# Recognition of an HMA domain by a helical minibinder

The target was an HMA domain-containing protein.

Target sequence: MKTVTLNIEGMTCGGCVNSVTRILEAVEGVEKAHVDLASGRAVINIAEGKTDTAQLIEAIENAGFDASLPA

Starting binder sequence: SMIFRFKLTVAEAKVQVFNNLYLRFKYSDSADGQLMRDIKVAIEEAQNALKAALEAAGPEDRQDVEDLIHIYKGREERSRARMKAKAAQ

This is the structural model for those sequences.
Amino acid sequence: MKTVTLNIEGMTCGGCVNSVTRILEAVEGVEKAHVDLASGRAVINIAEGKTDTAQLIEAIENAGFDASLPA
Amino acid sequence: SMIFRFKLTVAEAKVQVFNNLYLRFKYSDSADGQLMRDIKVAIEEAQNALKAALEAAGPEDRQDVEDLIHIYKGREERSRARMKAKAAQ
């Protein structure tokens, strides 16, 4: 198991948090996703070999949000 | 209603066209003038379609359209900022 942290832009309400959480949890290989509105961050536990950071970013950005690795 | 569902489908399609162009621009190394013009057209079309969908929405559907608008407007603002930054280079 590996933990990925992403900064997410465009989350403006609790509904957006629920949407991003569902998007991340739908990606094969994601075991748990915690999305925090106040910080604009997601902490995602993934099974290596089934997914990676790039696939998580792609899923988020296809939905209209922007994602990046924290500095 | 069928009218609302049609307008929502059109709005979602226009937003997706904009999203695809924006992502191409975001990950581009250069200021492509044609791509920027295409994005500006896509913005106008998405704005018009979202307005039409919101006007057609009944009370039970209004929040869903407003959520779509909020996500879209955030990306529109980021798109305009990126286009302005690249044009200044």

All structures and effects described here were computed rather than measured, by comparing the predicted interfaces of successive designs.

## Helix 3 beside the target's G10–C13 loop

The first mutant carried H70->A in binder helix 3 and was predicted to bind much more tightly than the starting design. H70 had only grazed target T12, whereas A70 lightly touched both T12 and C13, and binder D67 now packed against C13. Removing the bulky imidazole may have let the helix settle closer to this loop. The mutant became the reference, the best design so far, on which further substitutions were made and against which they were judged.

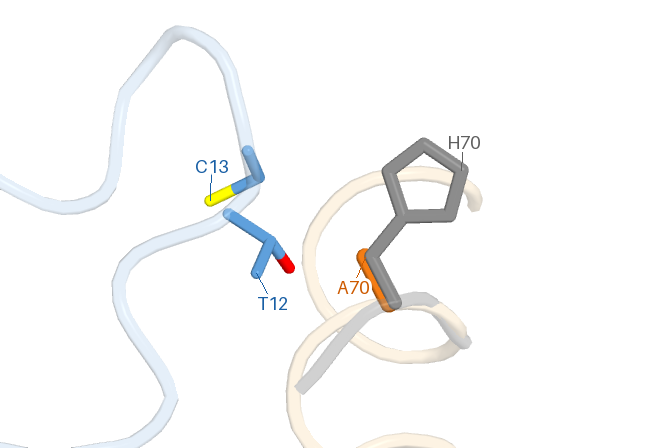
H70->A beside target T12 and C13, with the old side chain in gray, the new one in orange and target residues in blue. Throughout, dashed lines are the polar contacts of just the one model drawn; the description keeps to bonds found in a majority of the models.

The next mutant combined K51->D in helix 2 with Q63->E and G74->S in helix 3, and predicted binding was stronger. Binder positions 51 and 63 had no lasting contact with the target before or after. S74 brushed target G10 and T12, which the glycine had not. This small addition or the more negative charge could have helped, but no substitution could be credited separately. All three were carried into the new reference.

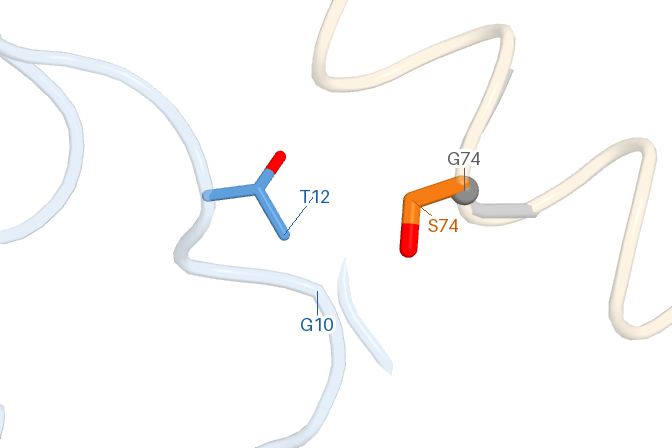
G74->S near target G10 and T12.

## Helix 1 along target E61–D66

Together, N19->R and Y22->G in helix 1 and A87->L in helix 3 were predicted to diminish binding greatly. In the reference, N19 lay lightly against target N62, A63 and G64, Y22 packed against target D66 and hydrogen-bonded to it, and A87 had no steady partner. The mutant could not be placed reliably on the target, leaving its contacts unknown. Glycine would remove both the ring and the hydroxyl of Y22 and could loosen the helix, though the other substitutions may have shared the blame.

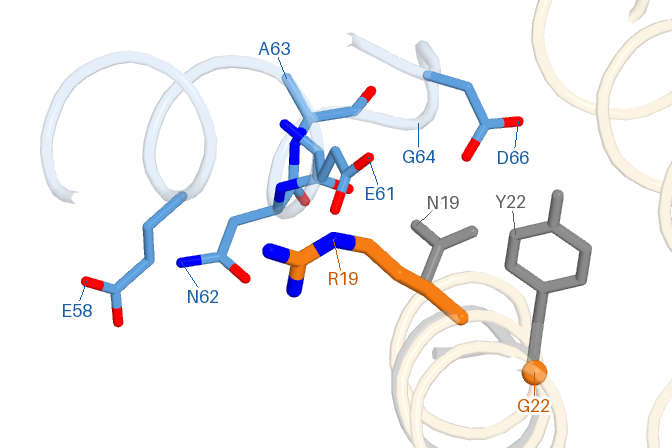
N19->R and Y22->G laid onto the reference pose, near target E61, N62, A63, G64 and D66.

With K26->R, the modelled interaction got weaker. K26 had formed salt bridges with target E61 and D66, and arginine kept both while adding packing against D66. The contacts therefore did not explain the loss, although the broad guanidinium may have fitted between the two carboxylates less comfortably than lysine's compact ammonium group. Lysine was retained.

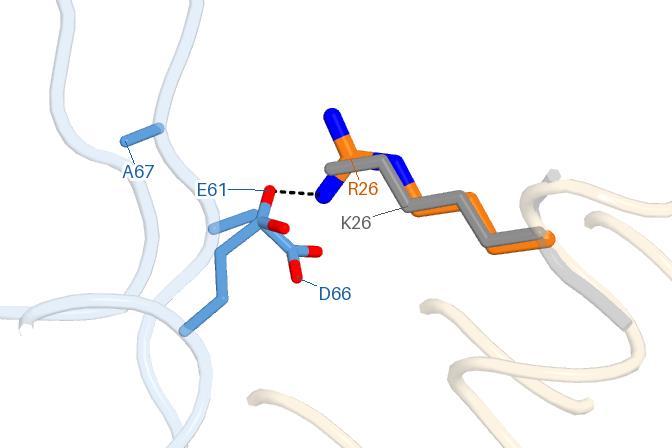
K26->R with target E61, D66 and A67.

The N19->I mutant was predicted to bind far more weakly. The asparagine had made only glancing contact with target N62, A63 and G64, yet with isoleucine no dependable binding arrangement emerged. A nonpolar, β-branched side chain may fit poorly against the end of a target helix, where backbone carbonyls tend to be exposed.

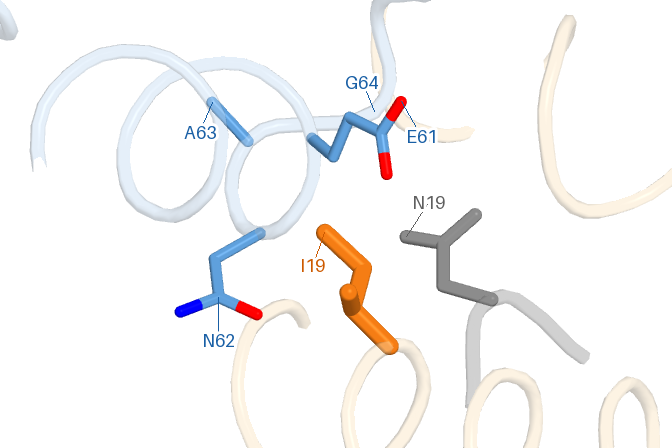
N19->I facing target E61, N62, A63 and G64.

## The target backbone around G64 and F65

Predicted binding was much weaker when N19->I was joined by G33->P in helix 2 and R75->F in helix 3. In the reference, R75 hydrogen-bonded to the backbone of target E61, G64 and F65, lay against G64 and formed a salt bridge with D66. G33 had no stable target contact. The mutant's position on the target was uncertain, and because N19->I had already been costly alone, the effects of the other two substitutions could not be read from it.

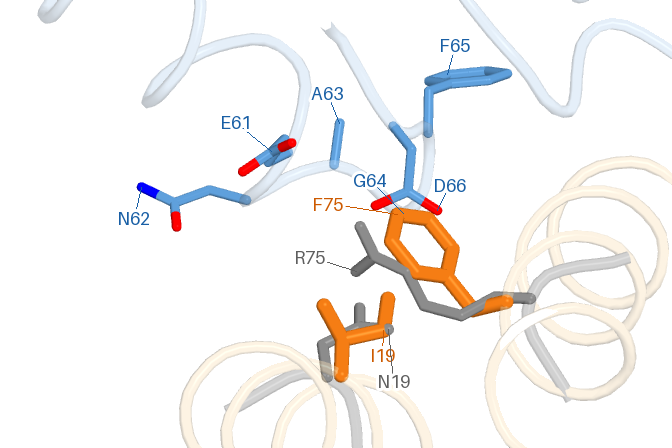
R75->F and N19->I superimposed on the reference pose, along target E61 to D66.

On its own, R75->F was predicted to diminish binding sharply. No well-defined complex remained from which to read new contacts. Arginine can donate several hydrogen bonds to backbone carbonyls while pairing with a carboxylate, and a phenyl ring can do neither, which probably accounted for the loss. The reference kept R75.

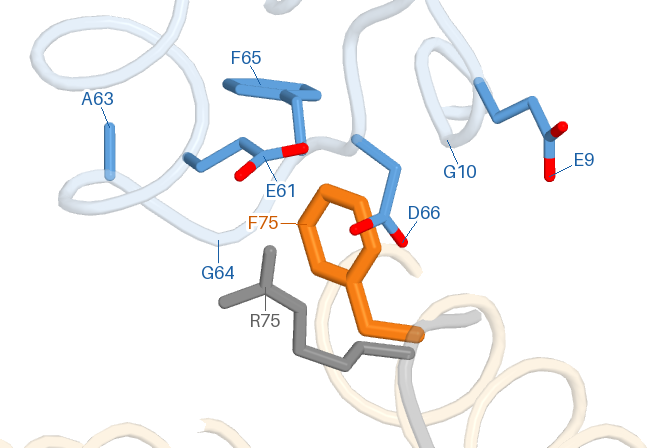
R75->F laid onto the reference pose, among target residues including E61, G64, F65 and D66.

## Positions around the rim

Q16->S in helix 1 left predicted binding about the same. Q16 had just reached target N62, and the shorter serine made no persistent contact. That light touch apparently contributed little, and the substitution was not adopted.

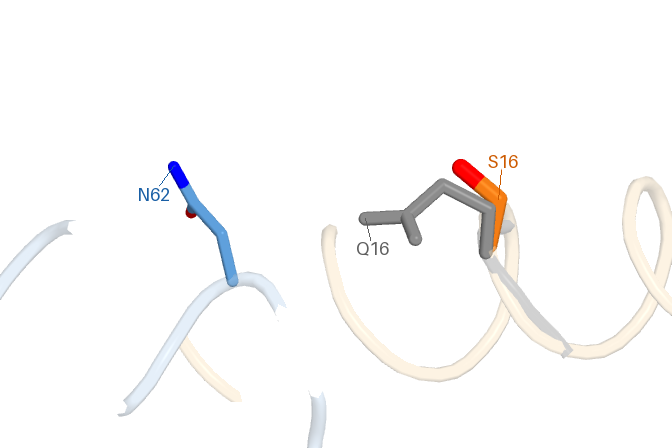
Q16->S near target N62.

The modelled interaction got much weaker with S79->T in helix 3. Neither serine nor threonine had a steady contact with the target, so the contacts offered no explanation. Position 79 lay one turn from binder R75 and next to R78, and a β-branched residue might have disturbed that stretch of helix.

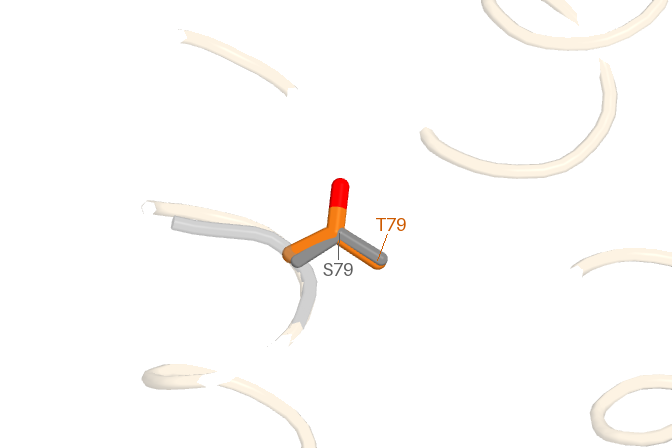
S79->T, with no target residue close enough to be drawn.

A mutant bearing D67->S in helix 3 was predicted to bind more weakly. D67 had packed against target C13, which serine only skimmed. The smaller side chain probably gave up some of the fit against this loop that had appeared with H70->A, and the lost charge may also have mattered.

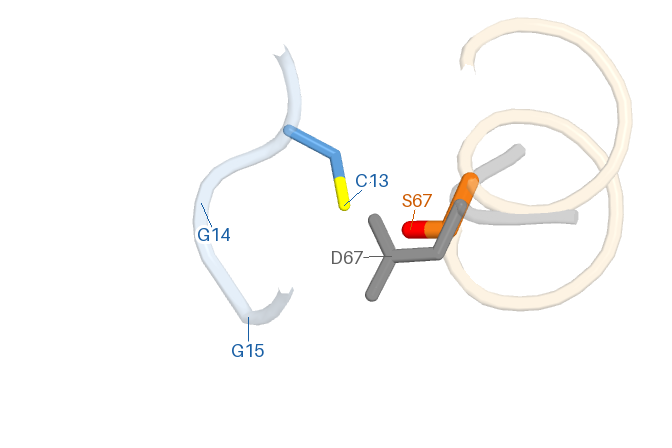
D67->S beside target C13, G14 and G15.

For Q16->R, predicted binding was essentially unchanged. Like serine, arginine lost the faint contact with target N62 and found no lasting replacement. The position thus seemed to tolerate both a short neutral side chain and a long charged one. Glutamine stayed in the reference.

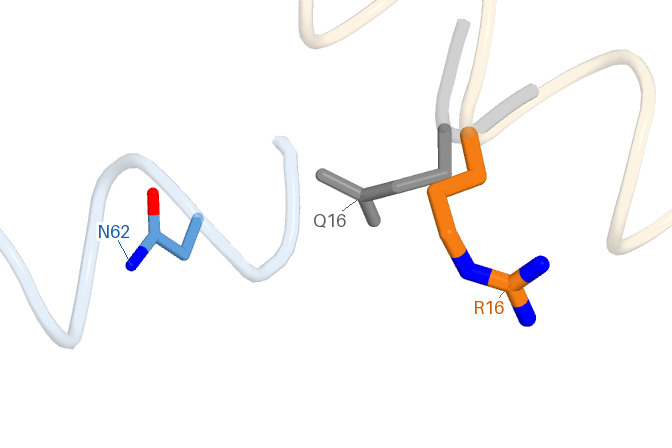
Q16->R near target N62.

R80->F in helix 3 was predicted to boost binding. Neither residue engaged the target steadily, so direct contact did not account for the gain. Phenylalanine may have improved packing within the binder, or eased charge repulsion in a segment rich in arginine and lysine. This mutant became the reference.

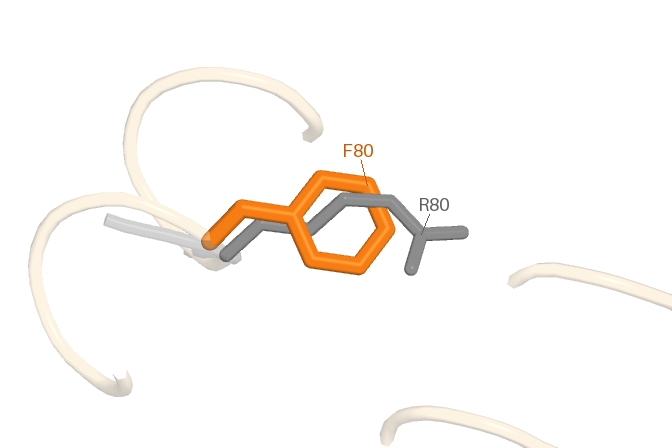
R80->F, with no target residue near enough to be shown.

## Across the main binding face

The R75->P mutant was predicted to bind far more weakly than the new reference. R75 had still held the backbone of target E61, G64 and F65 and the carboxylate of D66, whereas the mutant had no reliable placement. Proline can supply none of those bonds, and it may also have bent helix 3.

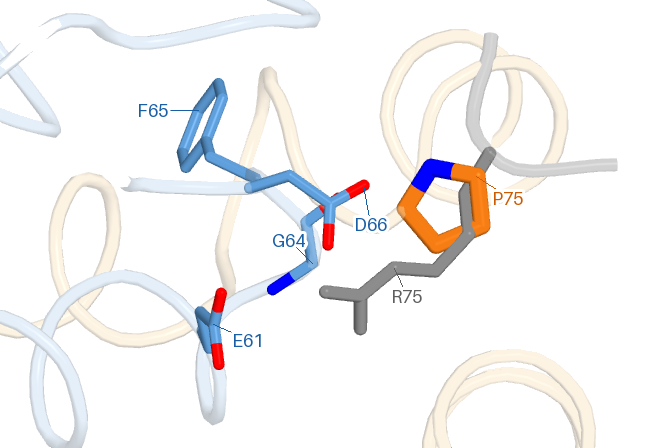
R75->P set on the reference pose, with target E61, G64, F65 and D66.

Combining Y22->N, L23->H and D67->L made the modelled interaction much weaker. In the reference, Y22 engaged target D66 and L23 rested against E61, while D67 packed against C13 and by now also hydrogen-bonded to the backbone of G15. The mutant's contacts could not be assigned with confidence. Altering helices 1 and 3 together plausibly loosened two parts of the interface, but the share of each substitution remained unknown.

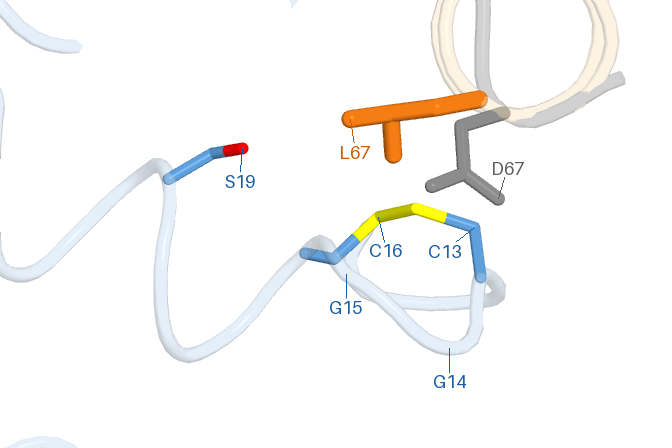
D67->L overlaid on the reference pose, near target C13, G14, G15, C16 and S19.

With R75->Y, predicted binding was far weaker. The arginine's network of bonds gave way to a complex of uncertain geometry. Tyrosine can donate a hydrogen bond, but one neutral hydroxyl on a rigid ring was apparently no replacement for a charged group with several donors.

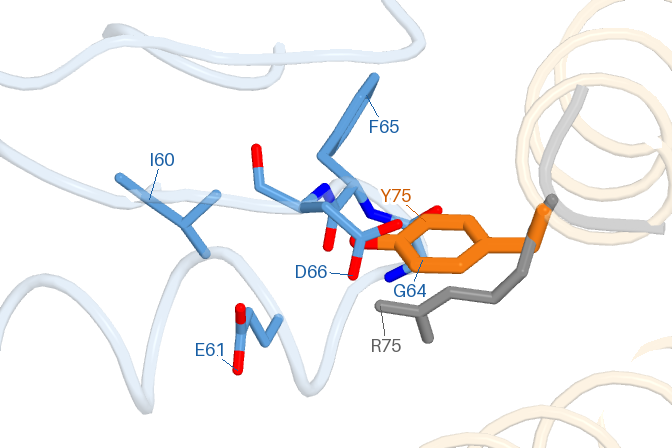
R75->Y placed on the reference pose, with target I60, E61, G64, F65 and D66.

R75->F, now made in the reference containing F80, was again predicted to diminish binding severely. As before, no trustworthy arrangement replaced the one built around the arginine's backbone bonds and salt bridge. Whatever F80 contributed did not make up for the substitution.

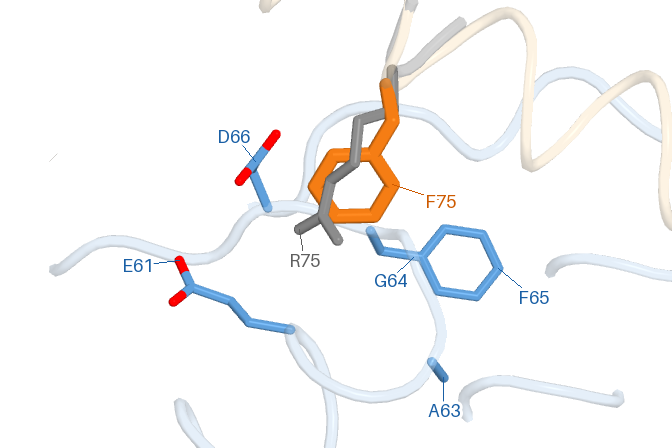
R75->F laid onto the reference pose, with target E61, A63, G64, F65 and D66.

The modelled interaction became far weaker with I71->K in helix 3. I71 had nestled against target C13, C16, G64 and F65. Lysine kept only the packing with F65 and added a hydrogen bond to the backbone of A63. Three other hydrogen bonds to the target backbone disappeared, those from binder Q16 to N62, D67 to G15 and R78 to G64. Placing a charge on this largely nonpolar patch probably shifted the binder enough to disturb contacts well beyond the site, and the substitution was not kept.

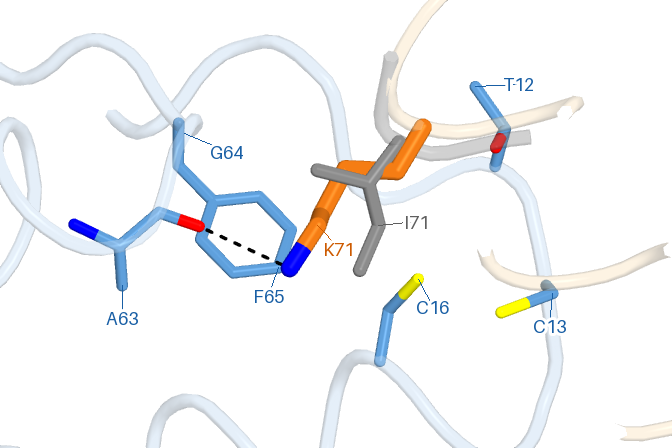
I71->K among target T12, C13, C16, A63, G64 and F65.

## The interface as a whole

The best design was the reference established by R80->F, which also carried H70->A, K51->D, Q63->E and G74->S. It was predicted to bind much more tightly than the starting design, and its interface was modelled with confidence.

Final binder sequence: SMIFRFKLTVAEAKVQVFNNLYLRFKYSDSADGQLMRDIKVAIEEAQNALDAALEAAGPEDREDVEDLIAIYKSREERSFARMKAKAAQ

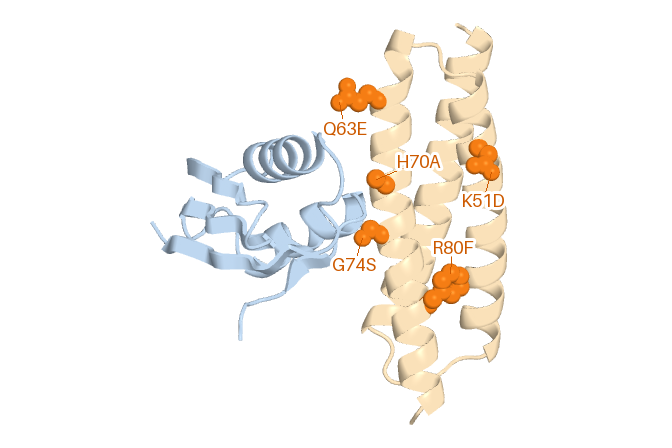
The final complex, with the target in pale blue, the binder in pale orange and side chains that differ from the start as orange spheres.

The predictions favored a binder with two anchors on helix 3. One was arginine at 75, bonding to the backbone of target E61, G64 and F65 and pairing with D66. The other was a nonpolar side chain at 71, here isoleucine, covering target C13, C16, G64 and F65. Beside them, aspartate at 67 fitted against target C13 and G15, and a small alanine was preferred to histidine at 70. Binder R78 contacted target E9, G64 and D66 but was never varied.

On helix 1, the favored design met the target's acidic E61 and D66 with Y22, L23, K26 and Y27. Only K26 among these was tested alone, and lysine was preferred to arginine. Position 16 was tolerant. Phenylalanine at 80 was favored without a steady target contact, and D51, E63 and S74 were favored as a group.

The predictions argued against an aromatic residue or proline at binder position 75, lysine at 71 and serine at 67. They also disfavored the β-branched isoleucine at 19 and threonine at 79, even though the original residues there touched the target little or not at all.